Mutating a minibinder against dCMP deaminase

The target is dCMP deaminase from Flavobacteriales.

Target sequence: MNYEIYKKHDDIAYMKLAIEQSKLSFCKKKKVGAVIVQKNQIISCGYNRTPSGFDNICEEKNGVTKWYVIHAEENAILKLSSSSLSCKGASIYVTHFPCQECCKLIYQSTIRRVIYLHEYTKNDQGMVFLKKLKIKIEKLNPGGEIGIRAGLKIQ

Starting binder sequence: DEKEREFEELIEEAEKVVKEKDSEKIKRLYRKIVRFQRKVGDDALLEVKVFKLLIYLRLMYEEIKSQ

Folding the sequences together gives this model.
Amino acid sequence: MNYEIYKKHDDIAYMKLAIEQSKLSFCKKKKVGAVIVQKNQIISCGYNRTPSGFDNICEEKNGVTKWYVIHAEENAILKLSSSSLSCKGASIYVTHFPCQECCKLIYQSTIRRVIYLHEYTKNDQGMVFLKKLKIKIEKLNPGGEIGIRAGLKIQ
Amino acid sequence: DEKEREFEELIEEAEKVVKEKDSEKIKRLYRKIVRFQRKVGDDALLEVKVFKLLIYLRLMYEEIKSQ
Repeated sequence: MNYEIYKKHDDIAYMKLAIEQSKLSFCKKKKVGAVIVQKNQIISCGYNRTPSGFDNICEEKNGVTKWYVIHAEENAILKLSSSSLSCKGASIYVTHFPCQECCKLIYQSTIRRVIYLHEYTKNDQGMVFLKKLKIKIEKLNPGGEIGIRAGLKIQ
Repeated sequence: DEKEREFEELIEEAEKVVKEKDSEKIKRLYRKIVRFQRKVGDDALLEVKVFKLLIYLRLMYEEIKSQ
């Protein structure tokens, strides 16, 4: 049906935007991006980074990620606390499946759909948690390239 | 507010450098906007707008380079 075809193209387009968001990360080990979408509008976005006011170094000298690095999902969700927008029933597009801690935040923020690109196989507690709570989870398999249309509004 | 005025100036600059089709100027503006984005990271709506401008510049850069 045409509805399913349109939905799949939108999901791929939003995932490409999450990938672009991930490229803004200054973390060296892993770059993660997220966008939150409601009614075909991006209402928030985020990438993994240090908190505001910290330097742009995500890793200790030994390569271990600093404990206070904010995850892309956390970043995107928390920004909505200073906005008039609600993520109730929203979809989150994330380049890597969320860790179990971010899964809690996704549920509690009333997001109801998670679309991800890459597996994170060592975090199966988060997957089970979200499934039990009836959150829709979809792994996106980009079969072909779909360009971002010139109709993106900058306003 | 001052951040919103600064963003409007970035939009005007983006329109100019895209019309000039100067890929090096587009790259420089892109980096400038990334630095700006980090300054406004506590405003979700403005950050989404800034992000859309970054995507626009990347698409225009790739279009120019593909010629």

All structures and binding outcomes here are computed predictions, not laboratory measurements.

Trial 1. Grafting K27E onto the starting binder, our first baseline, leaves its predicted grip on the target about the same. The mutation reverses a charge in the binder's second helix. Neither version settles into a reliable position on the target, so there are no contacts to compare. The baseline keeps K27.

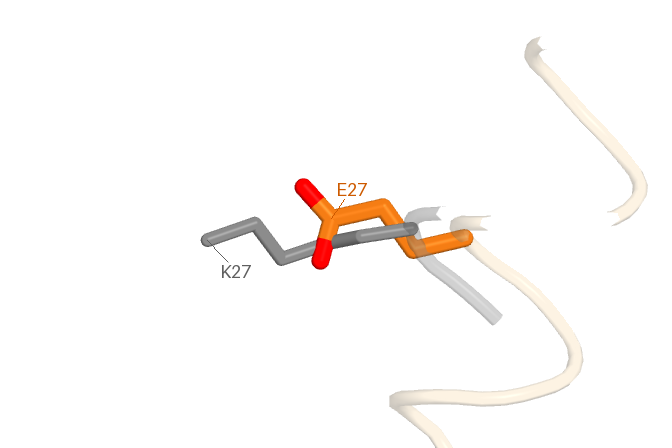
K27E, with no target residue near enough to draw; in the close-ups, old side chains are gray, new ones orange and target residues blue. Dashes in these pictures mark polar contacts in a single prediction; the text follows the consensus of the predictions, so the two can differ.

Trial 2. Once V48E is in the sequence, predicted affinity is lower. A small hydrophobic side chain in the binder's third helix becomes a charged one, which is generally costly to bury. The binding position remains uncertain, so that explanation is only a possibility. V48 stays.

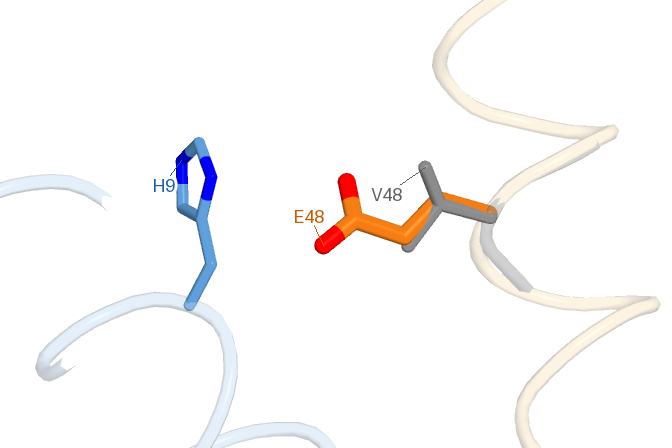
V48E with target H9, the old binder overlaid on the new pose.

Trial 3. The binder receives R38Y+A44E, and the computed outcome for binding is a decline. The second helix trades a positive charge for an aromatic ring, and the third gains a negative charge. With no trustworthy pose before or after, neither mutation can be singled out, and both are dropped.

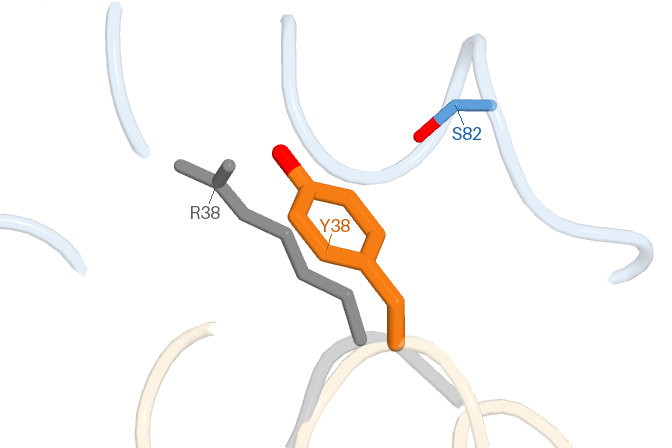
R38Y with target S82, the old binder overlaid on the new pose.

Trial 4. Adding K49P+L54V to the baseline loosens its modelled grip. Both mutations fall in the third helix. Proline lacks the backbone NH that a helix uses for hydrogen bonding, and valine favors helices less than leucine does. The pair may therefore unsettle the helix, though there is no dependable interface to inspect. It is discarded.

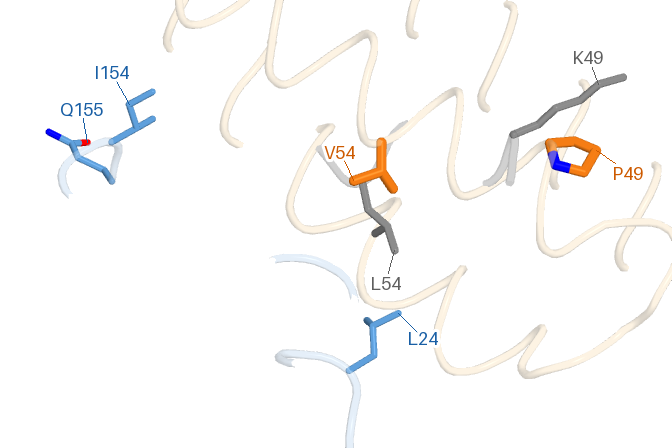
K49P+L54V with target L24, I154 and Q155.

Trial 5. With E47Q+L53P in place, affinity is expected to be lower. The third helix loses a negative charge and again takes a proline in its middle. Distortion of the helix is plausible, but the pose is still unresolved and the charge change could matter too. Neither mutation is kept.

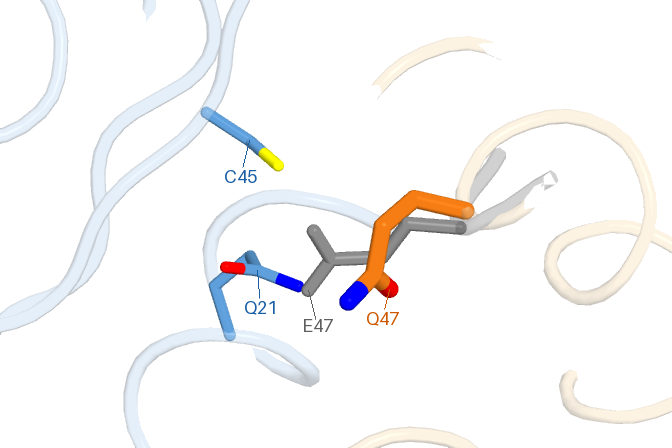
E47Q with target Q21 and C45, the old binder overlaid on the new pose.

Trial 6. The binder takes K49Q, and predicted binding shows essentially no change. Glutamine removes the positive charge while remaining polar and comfortable in a helix. The binder seems to tolerate this, but still finds no definite place on the target. The baseline retains K49.

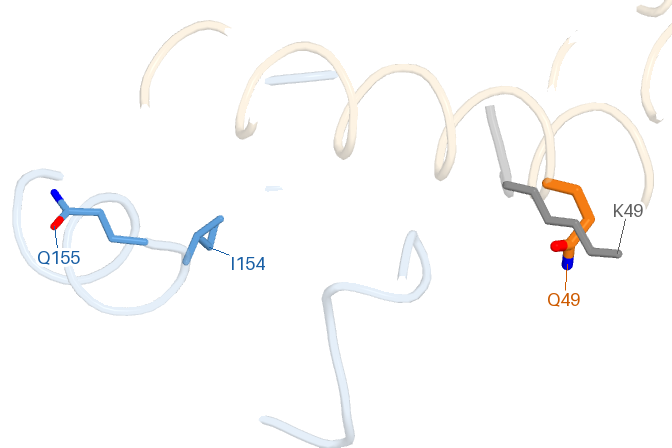
K49Q with target I154 and Q155.

Trial 7. Grafting V48T+F51N onto the baseline weakens its predicted hold. These positions lie about one turn apart on the third helix, and both become more polar. Eroding a hydrophobic patch could account for the decline, although no reliable contacts are available to confirm it. V48 and F51 remain.

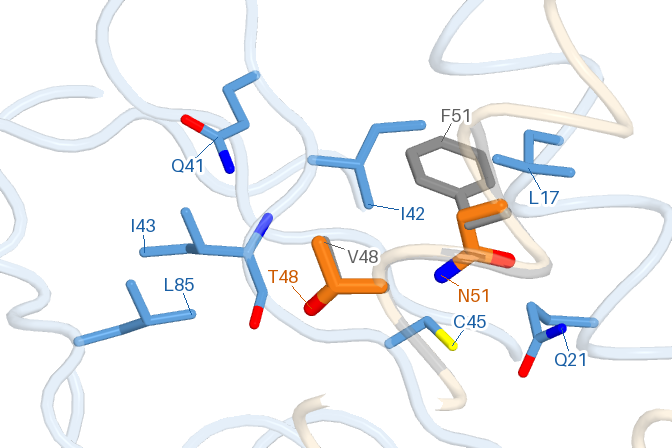
V48T+F51N with target residues including L17, Q21, I42 and C45, the old binder overlaid on the new pose.

Trial 8. Once I55K is introduced, computed affinity is lower. One turn further along that helix face, a branched hydrocarbon gives way to a flexible, charged side chain. The position may need hydrophobic character, but the placement on the target is too uncertain to show why. The mutation is set aside.

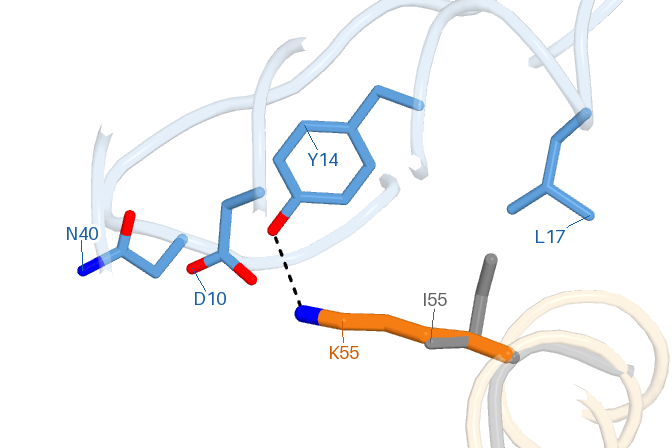
I55K with target D10, Y14, L17 and N40, the old binder overlaid on the new pose.

Trial 9. The binder is given V34D+K49R, and the predicted result is a decline in binding. V34D puts a short acidic side chain, a poor helix former, into the second helix, while K49R preserves a positive charge in the third. The first is the more drastic change, but neither is tested alone and no credible pose emerges. The starting binder is still the baseline.

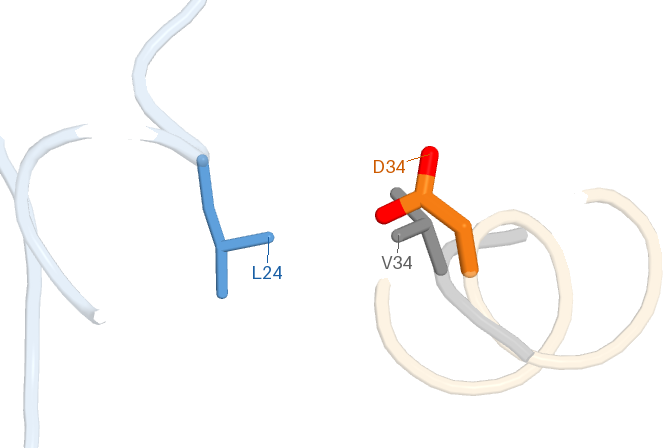
V34D with target L24.

Trial 10. Adding Q37K+G41E to the baseline greatly improves its predicted grip. The binder now has a well-defined pose. Its K37, in the second helix, rests against target L24, though it also sits near the like charge of target K79. Its E41, in the following loop, forms a salt bridge with target R49 and packs against target K79. Glycine has no side chain to offer these basic residues, so the new acid plausibly helps anchor the binder. The mutations arrive together and share the credit, and both enter the baseline.

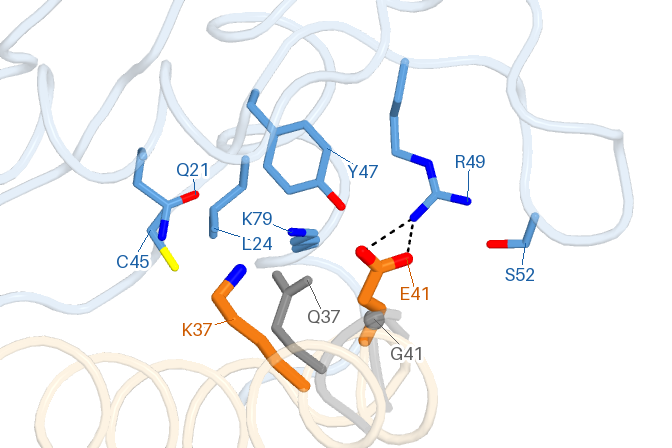
Q37K+G41E with target residues including Q21, L24, Y47, R49 and K79.

Trial 11. With V34F+R38Y in the sequence, predicted affinity is much lower. In the baseline's second helix, V34 packs against target L24 and R38 against target F26. The new F34 only grazes L24, and Y38 merely brushes target F26, Y47 and R49. Binder R58 also loses its packing on target E20. Bigger rings do not guarantee closer contact, and these two seem to fit the surface less well than the residues they replace. The pair is dropped.

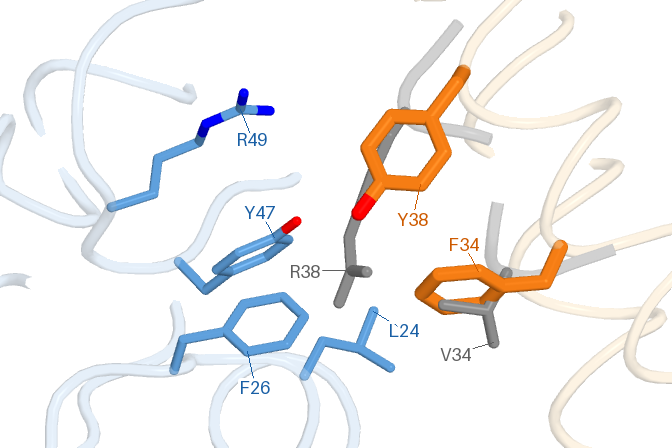
V34F+R38Y with target L24, F26, Y47 and R49.

Trial 12. The binder receives L59M, and modelled binding is about unchanged. L59, late in the third helix, makes only glancing contact with target R149 and A150, and M59 has no consistent partner on the target. Exchanging similar hydrophobic side chains at the rim of the interface probably puts little at stake. L59 stays.

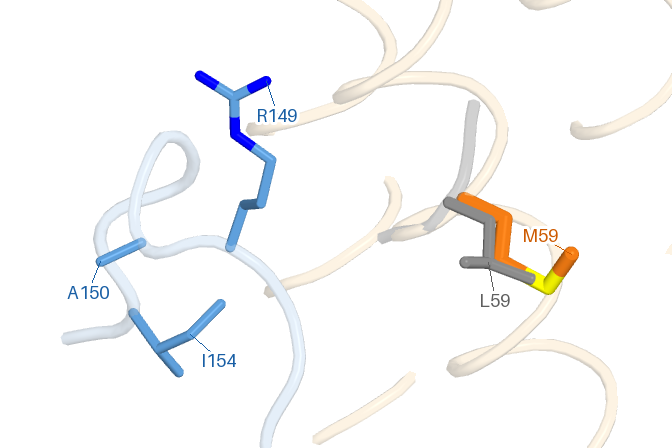
L59M with target R149, A150 and I154.

Trial 13. Grafting F51L+K52Q onto the baseline tightens its predicted grip. In the third helix, L51 packs against the same target residues as F51 did: L17, E20, Q21 and C45. K52 only skimmed target I154 and Q155, whereas Q52 lies against target Y6. Elsewhere, binder I11 gains packing on target Y3, and binder Y30 and K37 gain hydrogen bonds to target E20 and Q21, respectively. K37 is also no longer close to the like charge of target K79. In exchange, binder D42 loses a backbone hydrogen bond to target S82, and binder A44 loses contact with target K79. A smaller hydrophobic residue and a neutral neighbor may let the binder seat better, though their effects cannot be separated. Both are carried forward.

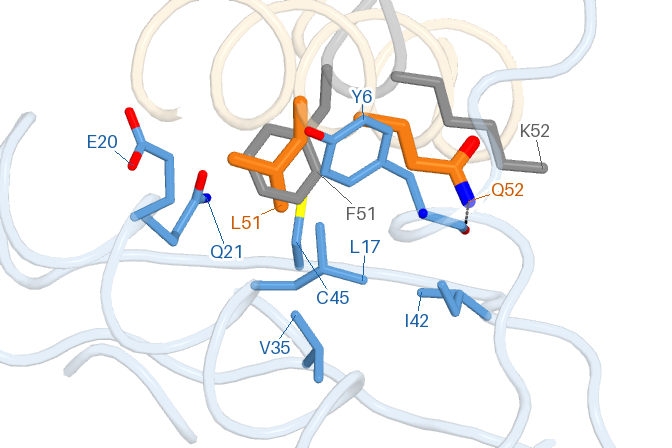
F51L+K52Q with target residues including Y6, L17, E20, Q21, I42 and C45.

Trial 14. Once I55S is in the sequence, affinity is predicted to be far lower. Binder I55 packs against target Y6, K16, L17 and E20. Serine keeps contact with L17 and both touches and hydrogen-bonds to target H9, but the pose shifts. Binder K27 and Y30 now reach target L152, and Y30 also meets target I154. Meanwhile, the binder loses I11 on target Y3, V34 on target L24 and the Y30 hydrogen bond to target E20. Together with I55K, this suggests that position 55 needs hydrophobic bulk, which a new hydrogen bond does not replace. I55 is retained.

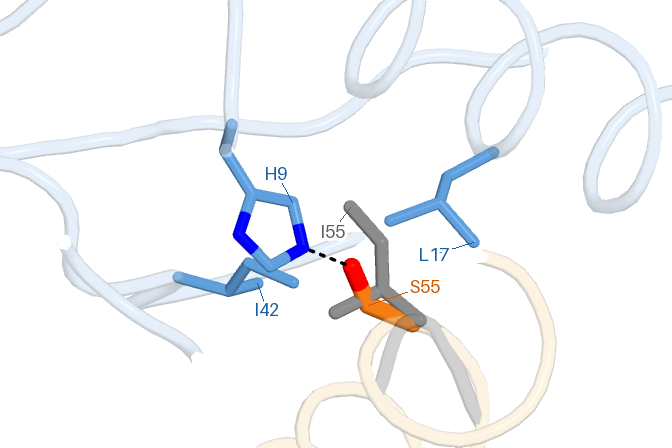
I55S with target H9, L17 and I42, the old binder overlaid on the new pose.

Trial 15. The binder takes R58K, and the computed outcome is a steep decline in binding. R58, in the third helix, packs against target E20 and K23 and forms a salt bridge with E20. Lysine preserves the bridge and the packing on E20, but loses the packing on K23 while staying near its positive charge. Arginine's broad, flat guanidinium group may cover this spot better, although so modest a contact change does not fully explain so large a drop. The baseline keeps R58.

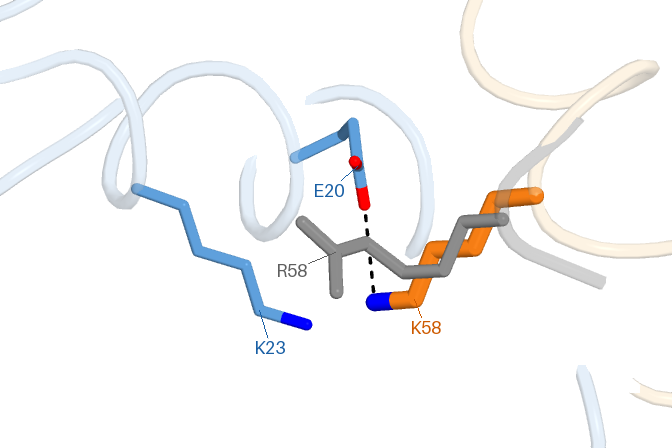
R58K with target E20 and K23.

Trial 16. Adding I11F+V48W to the baseline sharply loosens its predicted grip. Beforehand, I11 in the first helix packs against target M1 and Y3, and V48 fits against I42 and S44 on a target strand. Afterward, the binder has no reliable pose at all. Both replacements are larger, so crowding is a reasonable guess, but either or both could be responsible. Neither is kept.

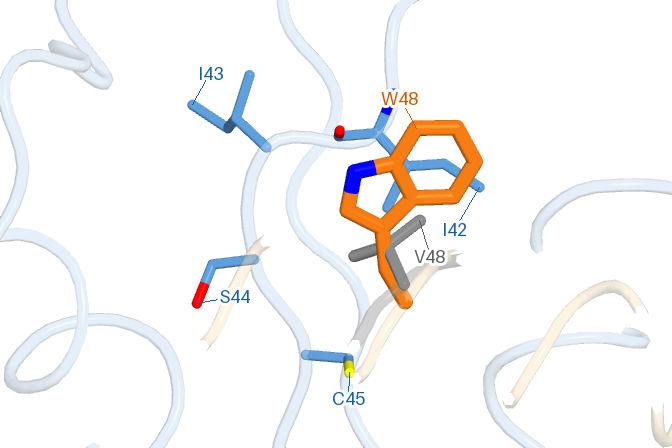
V48W with target I42, I43, S44 and C45.

Trial 17. With I55L in place, predicted affinity is higher. Leucine keeps the packing on target K16, L17 and E20 and gives up target Y6, while binder Q52 gains packing on target L17. Unlike lysine or serine, leucine preserves the size and hydrophobicity of isoleucine. It also branches further from the backbone and suits a helix better, which may improve the fit around L17. L55 joins the baseline.

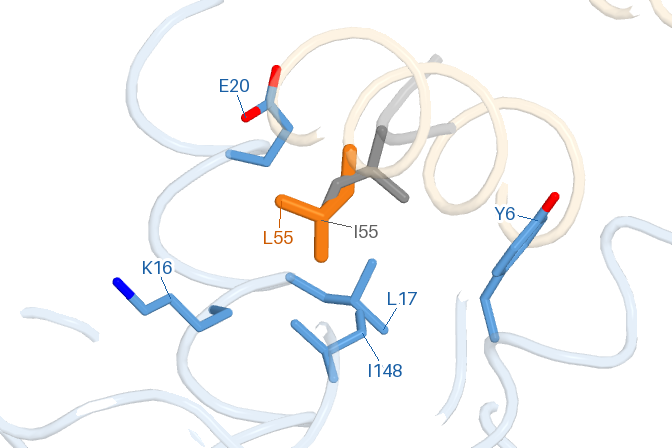
I55L with target Y6, K16, L17, E20 and I148.

Trial 18. The binder is given L55I+Y56F, and the expected outcome for binding is a decline. Restoring isoleucine recovers its contact with target Y6. Next to it, Y56 had packed against target M1, Y6 and I154, but F56, lacking the hydroxyl, touches only M1. Binder L59 also loses the packing it has by now acquired on target L152. Undoing the favorable I55L could itself explain the decline, so the cost of Y56F is uncertain. Both mutations are dropped.

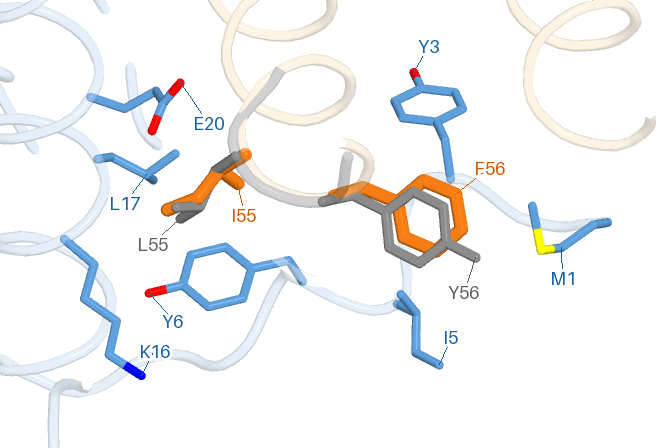
L55I+Y56F with target residues including M1, Y6, K16, L17 and E20.

The best design overall comes from trial 17 and carries Q37K+G41E+F51L+K52Q+I55L. It is predicted to bind far better than the starting binder, with a confidently modelled interface.

Final binder sequence: DEKEREFEELIEEAEKVVKEKDSEKIKRLYRKIVRFKRKVEDDALLEVKVLQLLLYLRLMYEEIKSQ

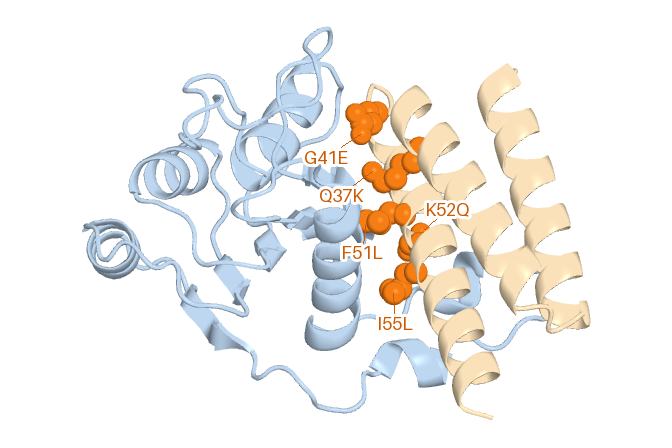
The whole final complex, with the target in pale blue, the binder in pale orange and the side chains that differ from the start as orange spheres.

For this target, the predictions favor a binder helix with a face of moderately sized hydrophobic side chains. Binder V48 lies on target I42, S44 and C45, L51 on target L17, E20, Q21 and C45, and L55 on target K16, L17 and E20. Leucine is the preferred residue among those tried at 55. Beside them, neutral Q52 packs on target L17 and I42, while binder V34 covers target L24 from the second helix.

Around this center, the predictions favor well-matched polar groups. Target E20 takes a salt bridge from binder R58, where lysine is a poor substitute, and a hydrogen bond from binder Y30. Binder K37 hydrogen-bonds to target Q21, and binder R38 to target Y47 and the backbone of target L24. Acidic side chains meet the target's basic ones, with binder E41 pairing with R49 and binder E47 with K79. At the edges, binder I11, E15 and Y56 cover the target's N-terminal region, and binder L45 and L59 touch target L85 and L152, respectively.

The predictions argue against charged or small polar residues on the hydrophobic face, especially at binder positions 48 and 55. On the evidence of paired mutations only, they also discourage prolines within the third helix and aromatic replacements at 11, 34, 38 and 48.